# Ranking nanobody variants against UPF0235 protein AMJ37_00780

The target is UPF0235 protein AMJ37_00780 from Chloroflexota: MIERHANITVQVQPNARHSQALGFEDGILHVKIAAPPVKGKANRELVKFLSQLLGVSKGSITIERGLTGRRKVIAIAGLDRDQIIECIKRLGA

The starting nanobody, numbered sequentially: QVQLVESGGGVVQPGRSLRLSCAASGFTESSLWMGWYRQAPGKQRELVASIILINGHANYADSVKGRFTISRDNSKNTMYLQMNSLKPEDTAVYYCATNEVDVSLGRVKQHWGQGTQVTVSS

Here is the predicted structure of the unmutated complex.
């Protein structure tokens, strides 16, 4: 059985006006998230944003590490890591 | 500019099948996926199925896995949703959708068609 999946490290800047991808730096995806870092709000917005960006369901996205920190390890089903990097690179970020 | 036109909706009995089509034009390399959303009365729009354009991988909502199949015909710029074993809870307006990323700002827009009604009732 073939399963595509990726773990990516994401650095989150909460309290932004708009959620946006800033790009990869040293293998870390930097994002701004339009939510405060309280009561899981920023985590939920991060999952929503990645879902909209990558076209995968929210259930395909799991925060595996860093639930309370700004640096998080995110598991994404349906894409491998190189495919995610290539998509973000094509966006000029 | 992105234009999406859905067709193939209708009224069917439970257990039957429908195939939806979406004719797409105007998308660019900044579109990362195409897919289907649906909105039942009184509910928010939800993702039903998507295809990631770079690799053709399909994703499905749990409620439709095993029953719905998304596919794409690149030669016709057309996306399809084959809906088998339809249930009354599948009743909704179905929208073809894609995203567009504003590369200067890293922001994501979603684009929608006008929708096609699917009604599953006896």
């Amino acid at each position: 059985m073939i399963e595509r999946h990726a773990n990516i490290t994401v650095q989150v800047q909460p309290n932004a006006r708009h959620s946006q991808a800033l790009g990869f730096e040293d293998g870390i995806l930097h994002v701004k998230i339009a939510a405060p870092p309280v009561k899981g709000k920023a985590n939920r917005e991060l999952v929503k944003f990645l879902s909209q960006l990558l076209g995968v369901s929210k259930g395909s996205i799991t925060i595996e590490r860093g639930l309370t920190g700004r640096r998080k390890v995110i598991a994404i089903a349906g894409l491998d890591r190189d495919q995610i990097i290539e998509c973000i690179k094509r966006l000029g970020a | 500019q992105v234009q999406l036109v859905e067709s193939g909706g209708g009224v069917v009995q439970p257990g039957r099948s429908l195939r939806l089509s979406c004719a797409a034009s105007g998308f660019t390399e900044s579109s990362l996926w195409m897919g289907w959303y649906r909105q039942a009365p009184g509910k928010q729009r939800e993702l039903v199925a998507s295809i990631i354009l770079i690799n053709g991988h399909a994703n499905y909502a749990d409620s439709v896995k095993g029953r719905f199949t998304i596919s794409r015909d690149n030669s016709k710029n057309t996306m399809y949703l084959q809906m088998n074993s339809l249930k009354p809870e599948d009743t909704a307006v179905y929208y073809c959708a894609t995203n567009e990323v504003d590369v200067s700002l890293g922001r994501v827009k979603q684009h929608w068609g006008q929708g096609t009604q699917v009604t599953v009732s006896s």

All structures here, and all verdicts on whether binding rises, falls or holds, are computed rather than measured.

## Candidate 1: positions 33 and 105

The binder gets proline in place of Trp33 in CDR1 and asparagine in place of Leu105 in CDR3. The start cannot be placed reliably on the target, so the old contacts are unknown. Predicted affinity goes down, and the start remains the running best. This candidate's placement is also uncertain, leaving no contacts to explain the drop.

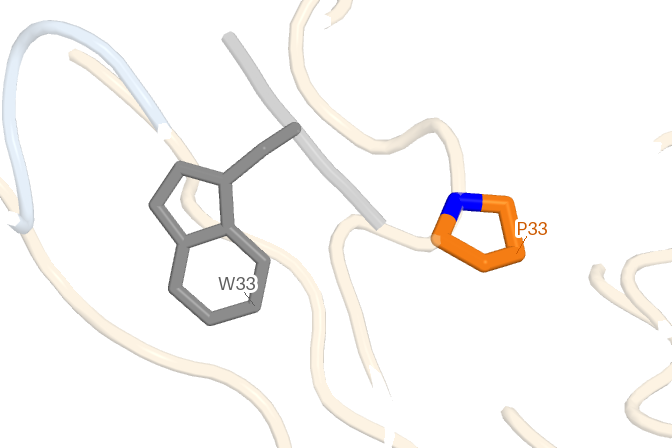
Proline in place of Trp33, with the old binder overlaid on the new pose: old side chain gray, new orange, and no target residue (otherwise blue) near enough to draw. Only one of the repeated predictions is pictured each time, with dashes for its possible hydrogen bonds; the discussion ignores those that don't recur across predictions.

## Candidate 2: positions 103 and 110

CDR3 takes leucine in place of Val103 and isoleucine in place of Gln110, again with no dependable earlier contacts. Where these substitutions are made, predicted affinity climbs sharply, giving a new running best. Leu103 lies against target Arg90 and forms a backbone-to-backbone hydrogen bond with target Gly92, while Ile110 rests on target Gln52. Extra nonpolar surface probably helps seat the loop, though neither substitution can be credited alone.

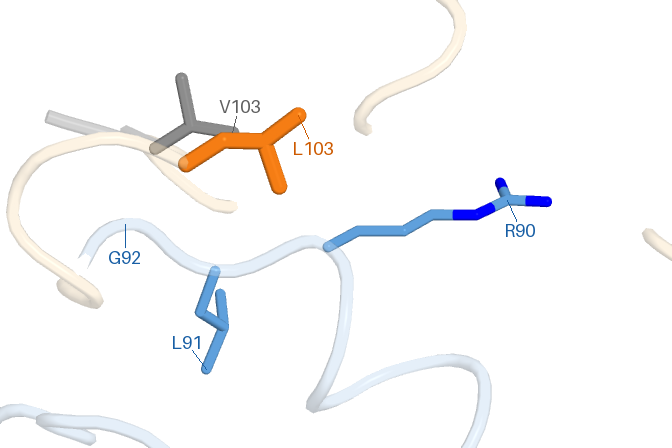
Leucine in place of Val103, with target Arg90, Leu91 and Gly92.

## Candidate 3: positions 102 and 106

Next come threonine in place of Asp102 and alanine in place of Gly106, both in CDR3. Asp102 grazes target Leu91, and Gly106 shares a backbone hydrogen bond with target Ala21. This variant is predicted to engage less strongly than the running best and is dropped. Thr102 has no lasting contact, while Ala106 keeps the bond and presses against target Ala21 and Leu91. Binder Leu32 and Leu103 lose their packing against target Cys87 and Arg90 respectively, suggesting that the loops shift.

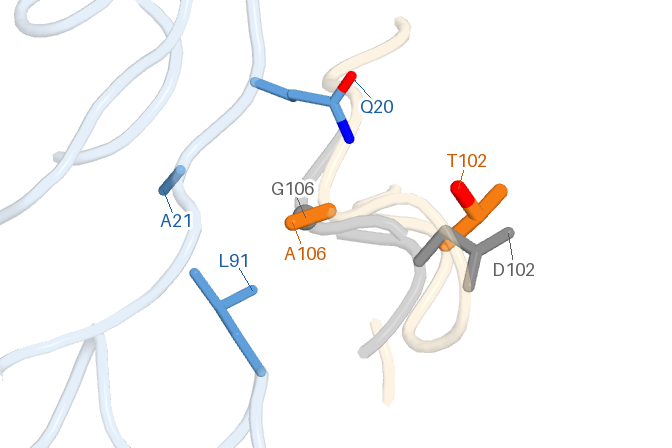
Alanine in place of Gly106 and threonine in place of Asp102, with target Gln20, Ala21 and Leu91.

## Candidate 4: positions 99 and 107

CDR3 receives threonine in place of Asn99 and tyrosine in place of Arg107. Asn99 hydrogen-bonds to the target backbone at Gln52 and Leu53, and Arg107 leans on target His18. Next to the running best, modelled binding is far worse, so neither is kept. Tyr107 still meets His18, but Thr99 only brushes Gln52, perhaps too short to bond. Binder Leu32 and Trp33 lose packing against target Cys87 and Leu54 respectively, although binder Lys65 gains a salt bridge to target Glu3.

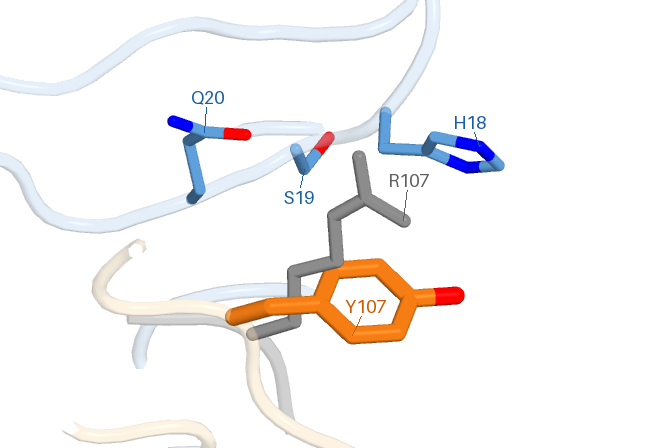
Tyrosine in place of Arg107, with target His18, Ser19 and Gln20.

## Candidate 5: position 31

The substitution is asparagine in place of Ser31, a CDR1 residue without consistent target contact. With it, the binder is expected to grip better and becomes the running best. Asn31 has no stable partner on the target either, so contacts do not explain the gain.

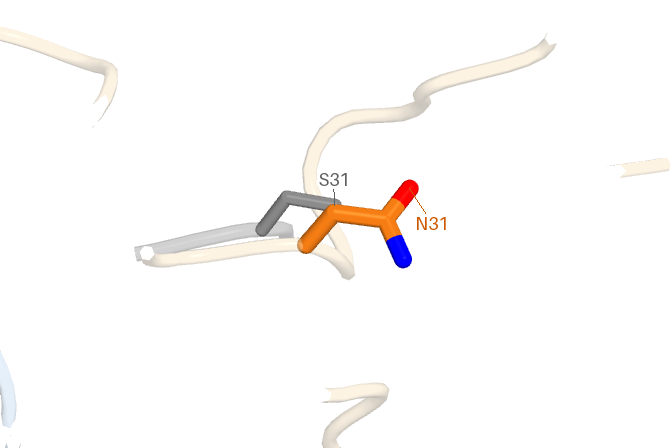
Asparagine in place of Ser31, with no target residue near enough to show.

## Candidate 6: positions 55 and 107

This candidate has aspartate in place of Asn55 in CDR2 and isoleucine in place of Arg107 in CDR3. Asn55 skims target Gln83, and Arg107 lies against target His18 and Gln20. Predicted affinity goes up, and both carry forward. The contacts are unchanged. The binder's lower net charge or a less flexible side chain at 107 might help, but the effects cannot be separated.

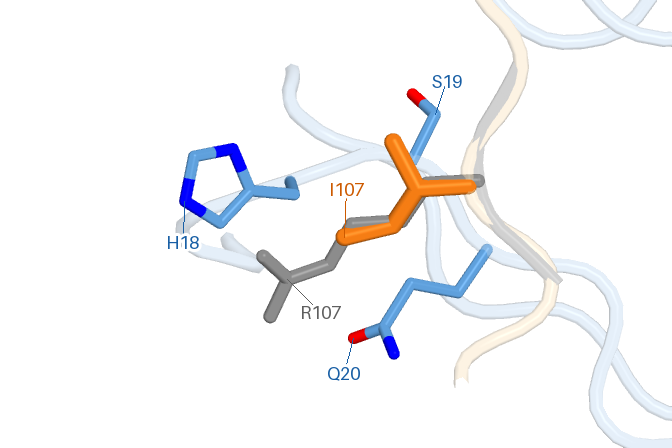
Isoleucine in place of Arg107, with target His18, Ser19 and Gln20.

## Candidate 7: positions 54 and 57

CDR2 gets phenylalanine in place of Ile54 and aspartate in place of His57. Ile54 just reaches target Glu86, while His57 rests on target Arg4 and hydrogen-bonds to the backbone of target Gly78. Where both are made, predicted affinity climbs, and this becomes the running best. Phe54 spreads across the target helix at Gln83, Glu86, Cys87 and Arg90. Asp57 forms a salt bridge with Arg4 and a hydrogen bond to Gln83. Broader helix coverage and complementary charge are both plausible contributors.

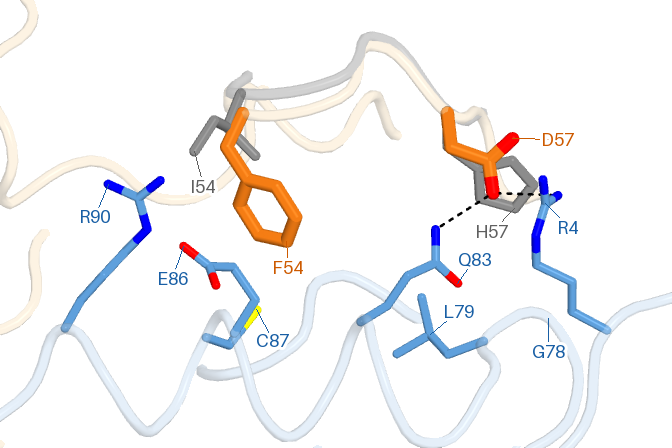
Aspartate in place of His57 and phenylalanine in place of Ile54, with target Arg4, Gly78, Gln83, Glu86, Cys87 and Arg90.

## Candidate 8: positions 54 and 103

The binder now has threonine in place of Phe54, which covers that helix, and phenylalanine in place of Leu103, which contacts target Arg90 and Gly92. The variant is predicted to engage about as strongly as the running best, which stays. Thr54 makes no sustained contact, but Phe103 keeps leucine's interactions and adds target Leu91. Binder Trp33 loses packing against target Leu54, as does Ile107 against target His18 and Gln20. The larger ring at 103 may offset these losses.

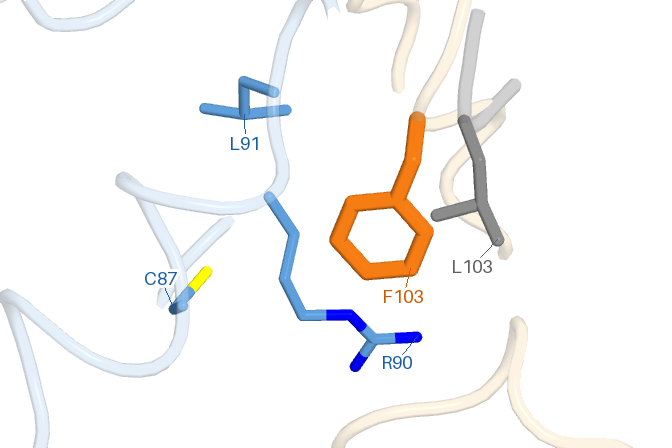
Phenylalanine in place of Leu103, with target Cys87, Arg90 and Leu91.

## Candidate 9: positions 54 and 106

Here the binder carries histidine in place of the helix-covering Phe54 and glutamine in place of Gly106, the backbone partner of target Ala21. Next to the running best, predicted binding is much worse, and both are discarded. His54 only grazes target Glu86 and Arg90. Gln106 loses the Ala21 bond, and binder Leu103 loses its hold on target Arg90 and Gly92, although binder Leu32 and Val101 gain packing. Glutamine may be too bulky where the backbones meet, and histidine may cover the helix poorly.

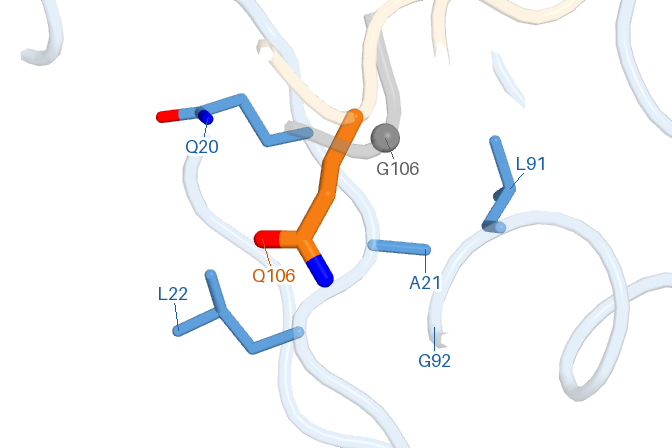
Glutamine in place of Gly106, with target Gln20, Ala21, Leu22, Leu91 and Gly92.

## Candidate 10: positions 32 and 108

Tryptophan goes in place of both Leu32 in CDR1 and Val108 in CDR3. Leu32 lightly touches target Leu53, Cys87 and Arg90, while Val108 nestles against target Phe49, Gln52 and Leu53. With these substitutions, the binder is expected to grip far worse, so the running best stands. No reliable binding arrangement emerges. Crowding by the large rings is a reasonable guess, without contacts to confirm it.

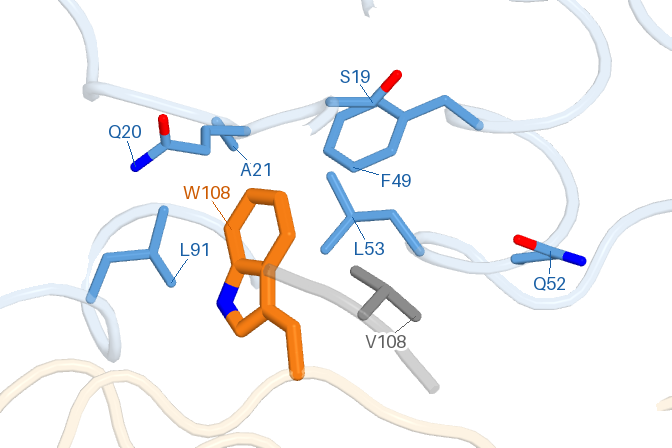
Tryptophan in place of Val108, overlaid on the earlier pose, with target residues including Phe49, Gln52 and Leu53.

## Candidate 11: positions 103 and 110

Valine in place of Leu103 and glutamine in place of Ile110 restore starting CDR3 residues. Leu103 contacts target Arg90 and Gly92, and Ile110 meets target Gln52. Predicted affinity goes down steeply, and neither is adopted. Gln110 still meets Gln52, but Val103 has no persistent contact. Binder Asn99 loses its hydrogen bonds and Trp33 its packing against Gln52, while binder Leu32 settles onto target Cys87, Arg90 and Leu91. The leucine and isoleucine together seem to position the wider interface.

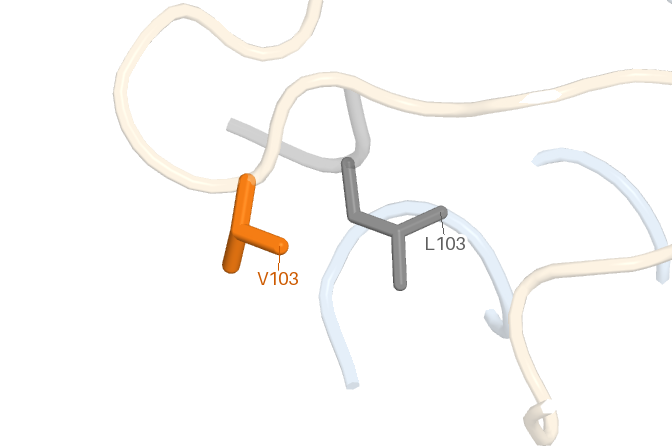
Valine in place of Leu103, with the old binder overlaid on the new pose and no target residue within drawing range.

## Candidate 12: position 101

CDR3 takes phenylalanine in place of Val101, which only brushes target Leu53 and Leu91. Where this is done, predicted affinity falls, so valine stays. Phe101 sits against both leucines, but binder Leu103 trades target Arg90 and Gly92 for Leu91, and binder Ile107 loses packing against target Gln20. The ring apparently gains local contact at its neighbours' expense.

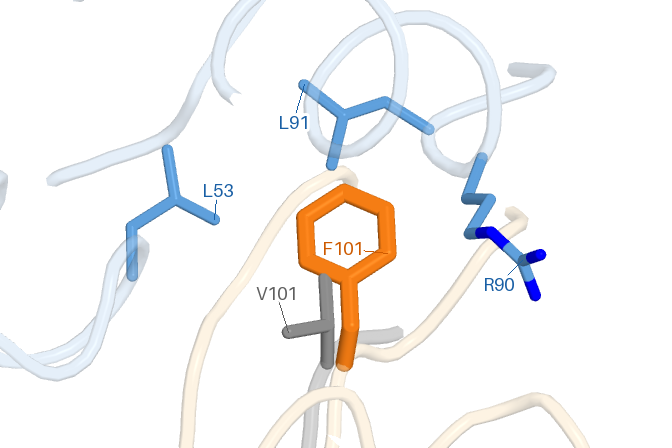
Phenylalanine in place of Val101, with target Leu53, Arg90 and Leu91.

## Candidate 13: positions 54 and 103

The binder gets isoleucine in place of Phe54 and valine in place of Leu103, both of which lie against target Arg90. This variant is predicted to engage less strongly than the running best and is set aside. Ile54 retains only Glu86 of the target helix, and Val103 merely skims target Arg90, Leu91 and Gly92, without the backbone bond. These smaller, beta-branched side chains probably lack the reach.

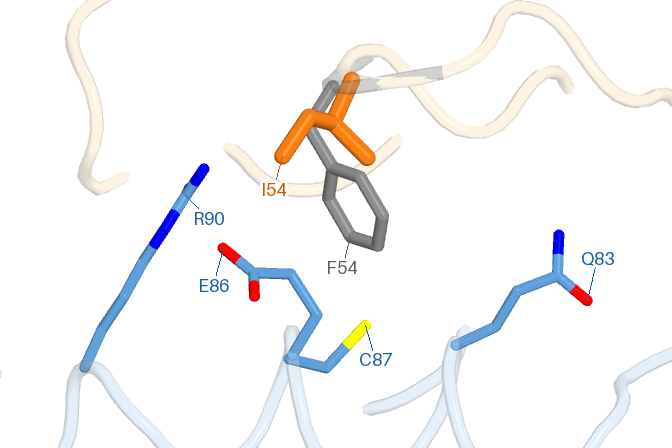
Isoleucine in place of Phe54, with target Gln83, Glu86, Cys87 and Arg90.

## Candidate 14: positions 54 and 110

The binder substitutions are glutamine in place of Phe54, which covers the target helix, and tyrosine in place of Ile110, which rests on target Gln52. Next to the running best, modelled binding is far worse, and neither carries forward. Gln54 hydrogen-bonds to target Arg90, and Tyr110 still meets Gln52. Binder Asp57 gains packing against target Arg4, but binder Trp33 and Leu47 lose theirs against target Gln52 and Gly55 respectively. A hydrogen bond may poorly replace the ring's coverage, or tyrosine may displace its neighbours.

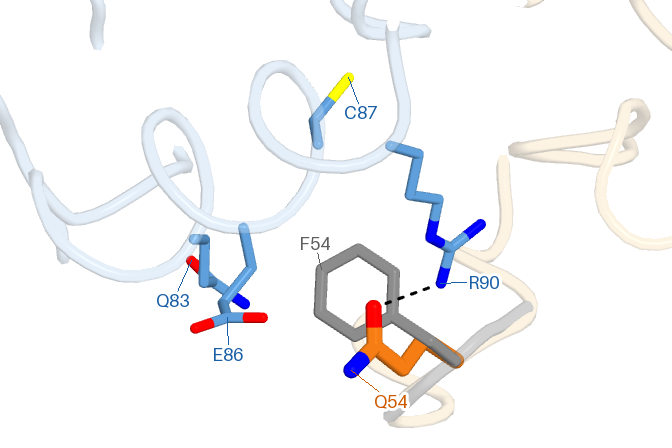
Glutamine in place of Phe54, with target Gln83, Glu86, Cys87 and Arg90.

## Candidate 15: position 99

CDR3 receives histidine in place of Asn99, which hydrogen-bonds to the target backbone at Gln52 and Leu53. With histidine, the binder is expected to grip far worse, so asparagine stays. His99 makes only glancing contact with target Gln52, Leu53 and Leu91. Binder Leu47 loses its hold on target Ser57, as does Leu103 on target Arg90 and Gly92. This isolated substitution suggests that asparagine's compact amide provides a bonding geometry the ring cannot match.

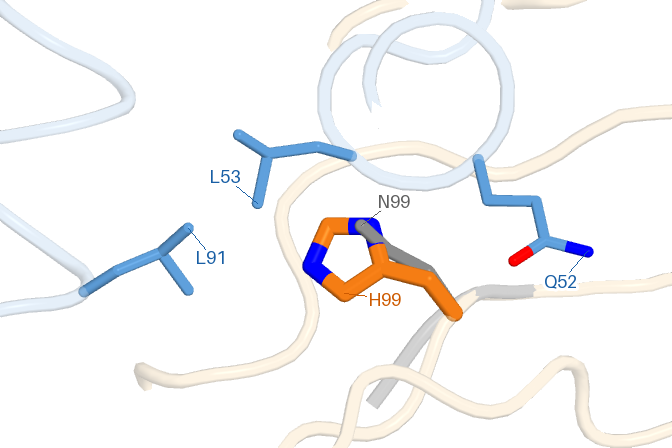
Histidine in place of Asn99, with target Gln52, Leu53 and Leu91.

## Candidate 16: positions 106 and 108

CDR3 has valine in place of Gly106, which bonds to target Ala21, and leucine in place of Val108, which sits against target Phe49, Gln52 and Leu53. Predicted affinity goes down, leaving the running best unchanged. Leu108 keeps those partners, but Val106 leans on target Gln20 without the Ala21 bond. Binder Leu103 and Leu105 also lose backbone hydrogen bonds, despite added packing elsewhere. As in candidates 3 and 9, a side chain at 106 may distort the loop.

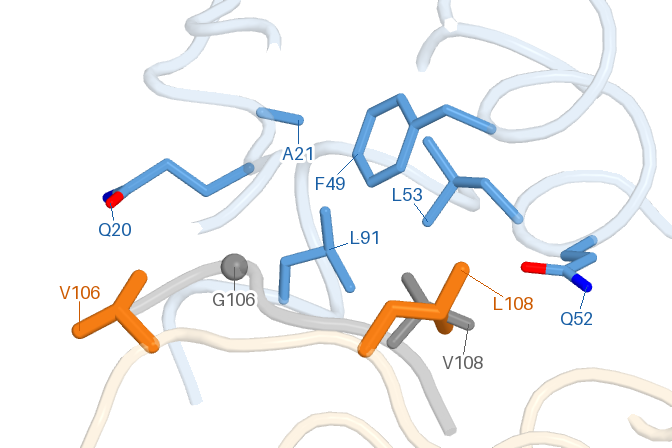
Leucine in place of Val108 and valine in place of Gly106, with target Gln20, Ala21, Phe49, Gln52 and Leu53.

## The overall best and what the predictions favor

Candidate 7 is the overall best, with predicted binding far better than the start's: QVQLVESGGGVVQPGRSLRLSCAASGFTESNLWMGWYRQAPGKQRELVASIILFDGDANYADSVKGRFTISRDNSKNTMYLQMNSLKPEDTAVYYCATNEVDLSLGIVKIHWGQGTQVTVSS

It carries Asn31, Phe54, Asp55, Asp57, Leu103, Ile107 and Ile110.

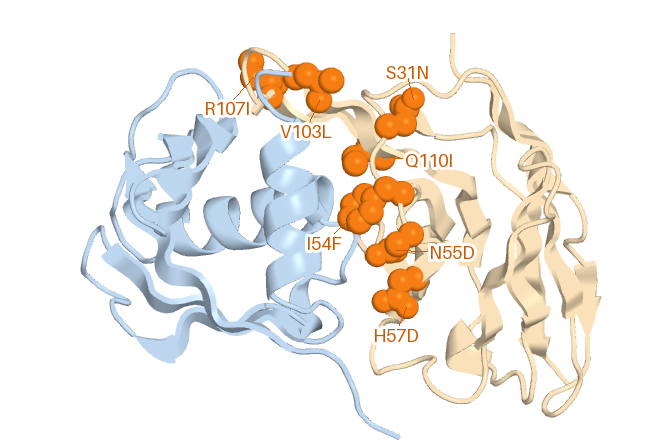
The final complex, target pale blue and binder pale orange, with side chains that differ from the start as orange spheres.

In the binder's CDR3, the predictions favor asparagine at 99 for the target backbone at Gln52 and Leu53, and glycine at 106 beside target Ala21. Around these they favor nonpolar side chains: leucine or possibly phenylalanine at 103 against target Arg90, isoleucine at 107 against target His18 and Gln20, and valine at 108 and isoleucine at 110 near target Gln52.

In CDR2, they favor aspartate at 57 opposite target Arg4 and phenylalanine at 54 across the target helix, although threonine there is tolerated alongside Phe103. Binder Trp33 and framework Leu47 cover much of the target stretch from Gln52 to Ser57.

The predictions argue against histidine at 99 and phenylalanine at 101. Less certainly, because these came in pairs, they also disfavor side chains at 106, valine at 103, and tryptophans at 32 and 108. Added packing tends not to pay when it costs CDR3 its hydrogen bonds to the target backbone.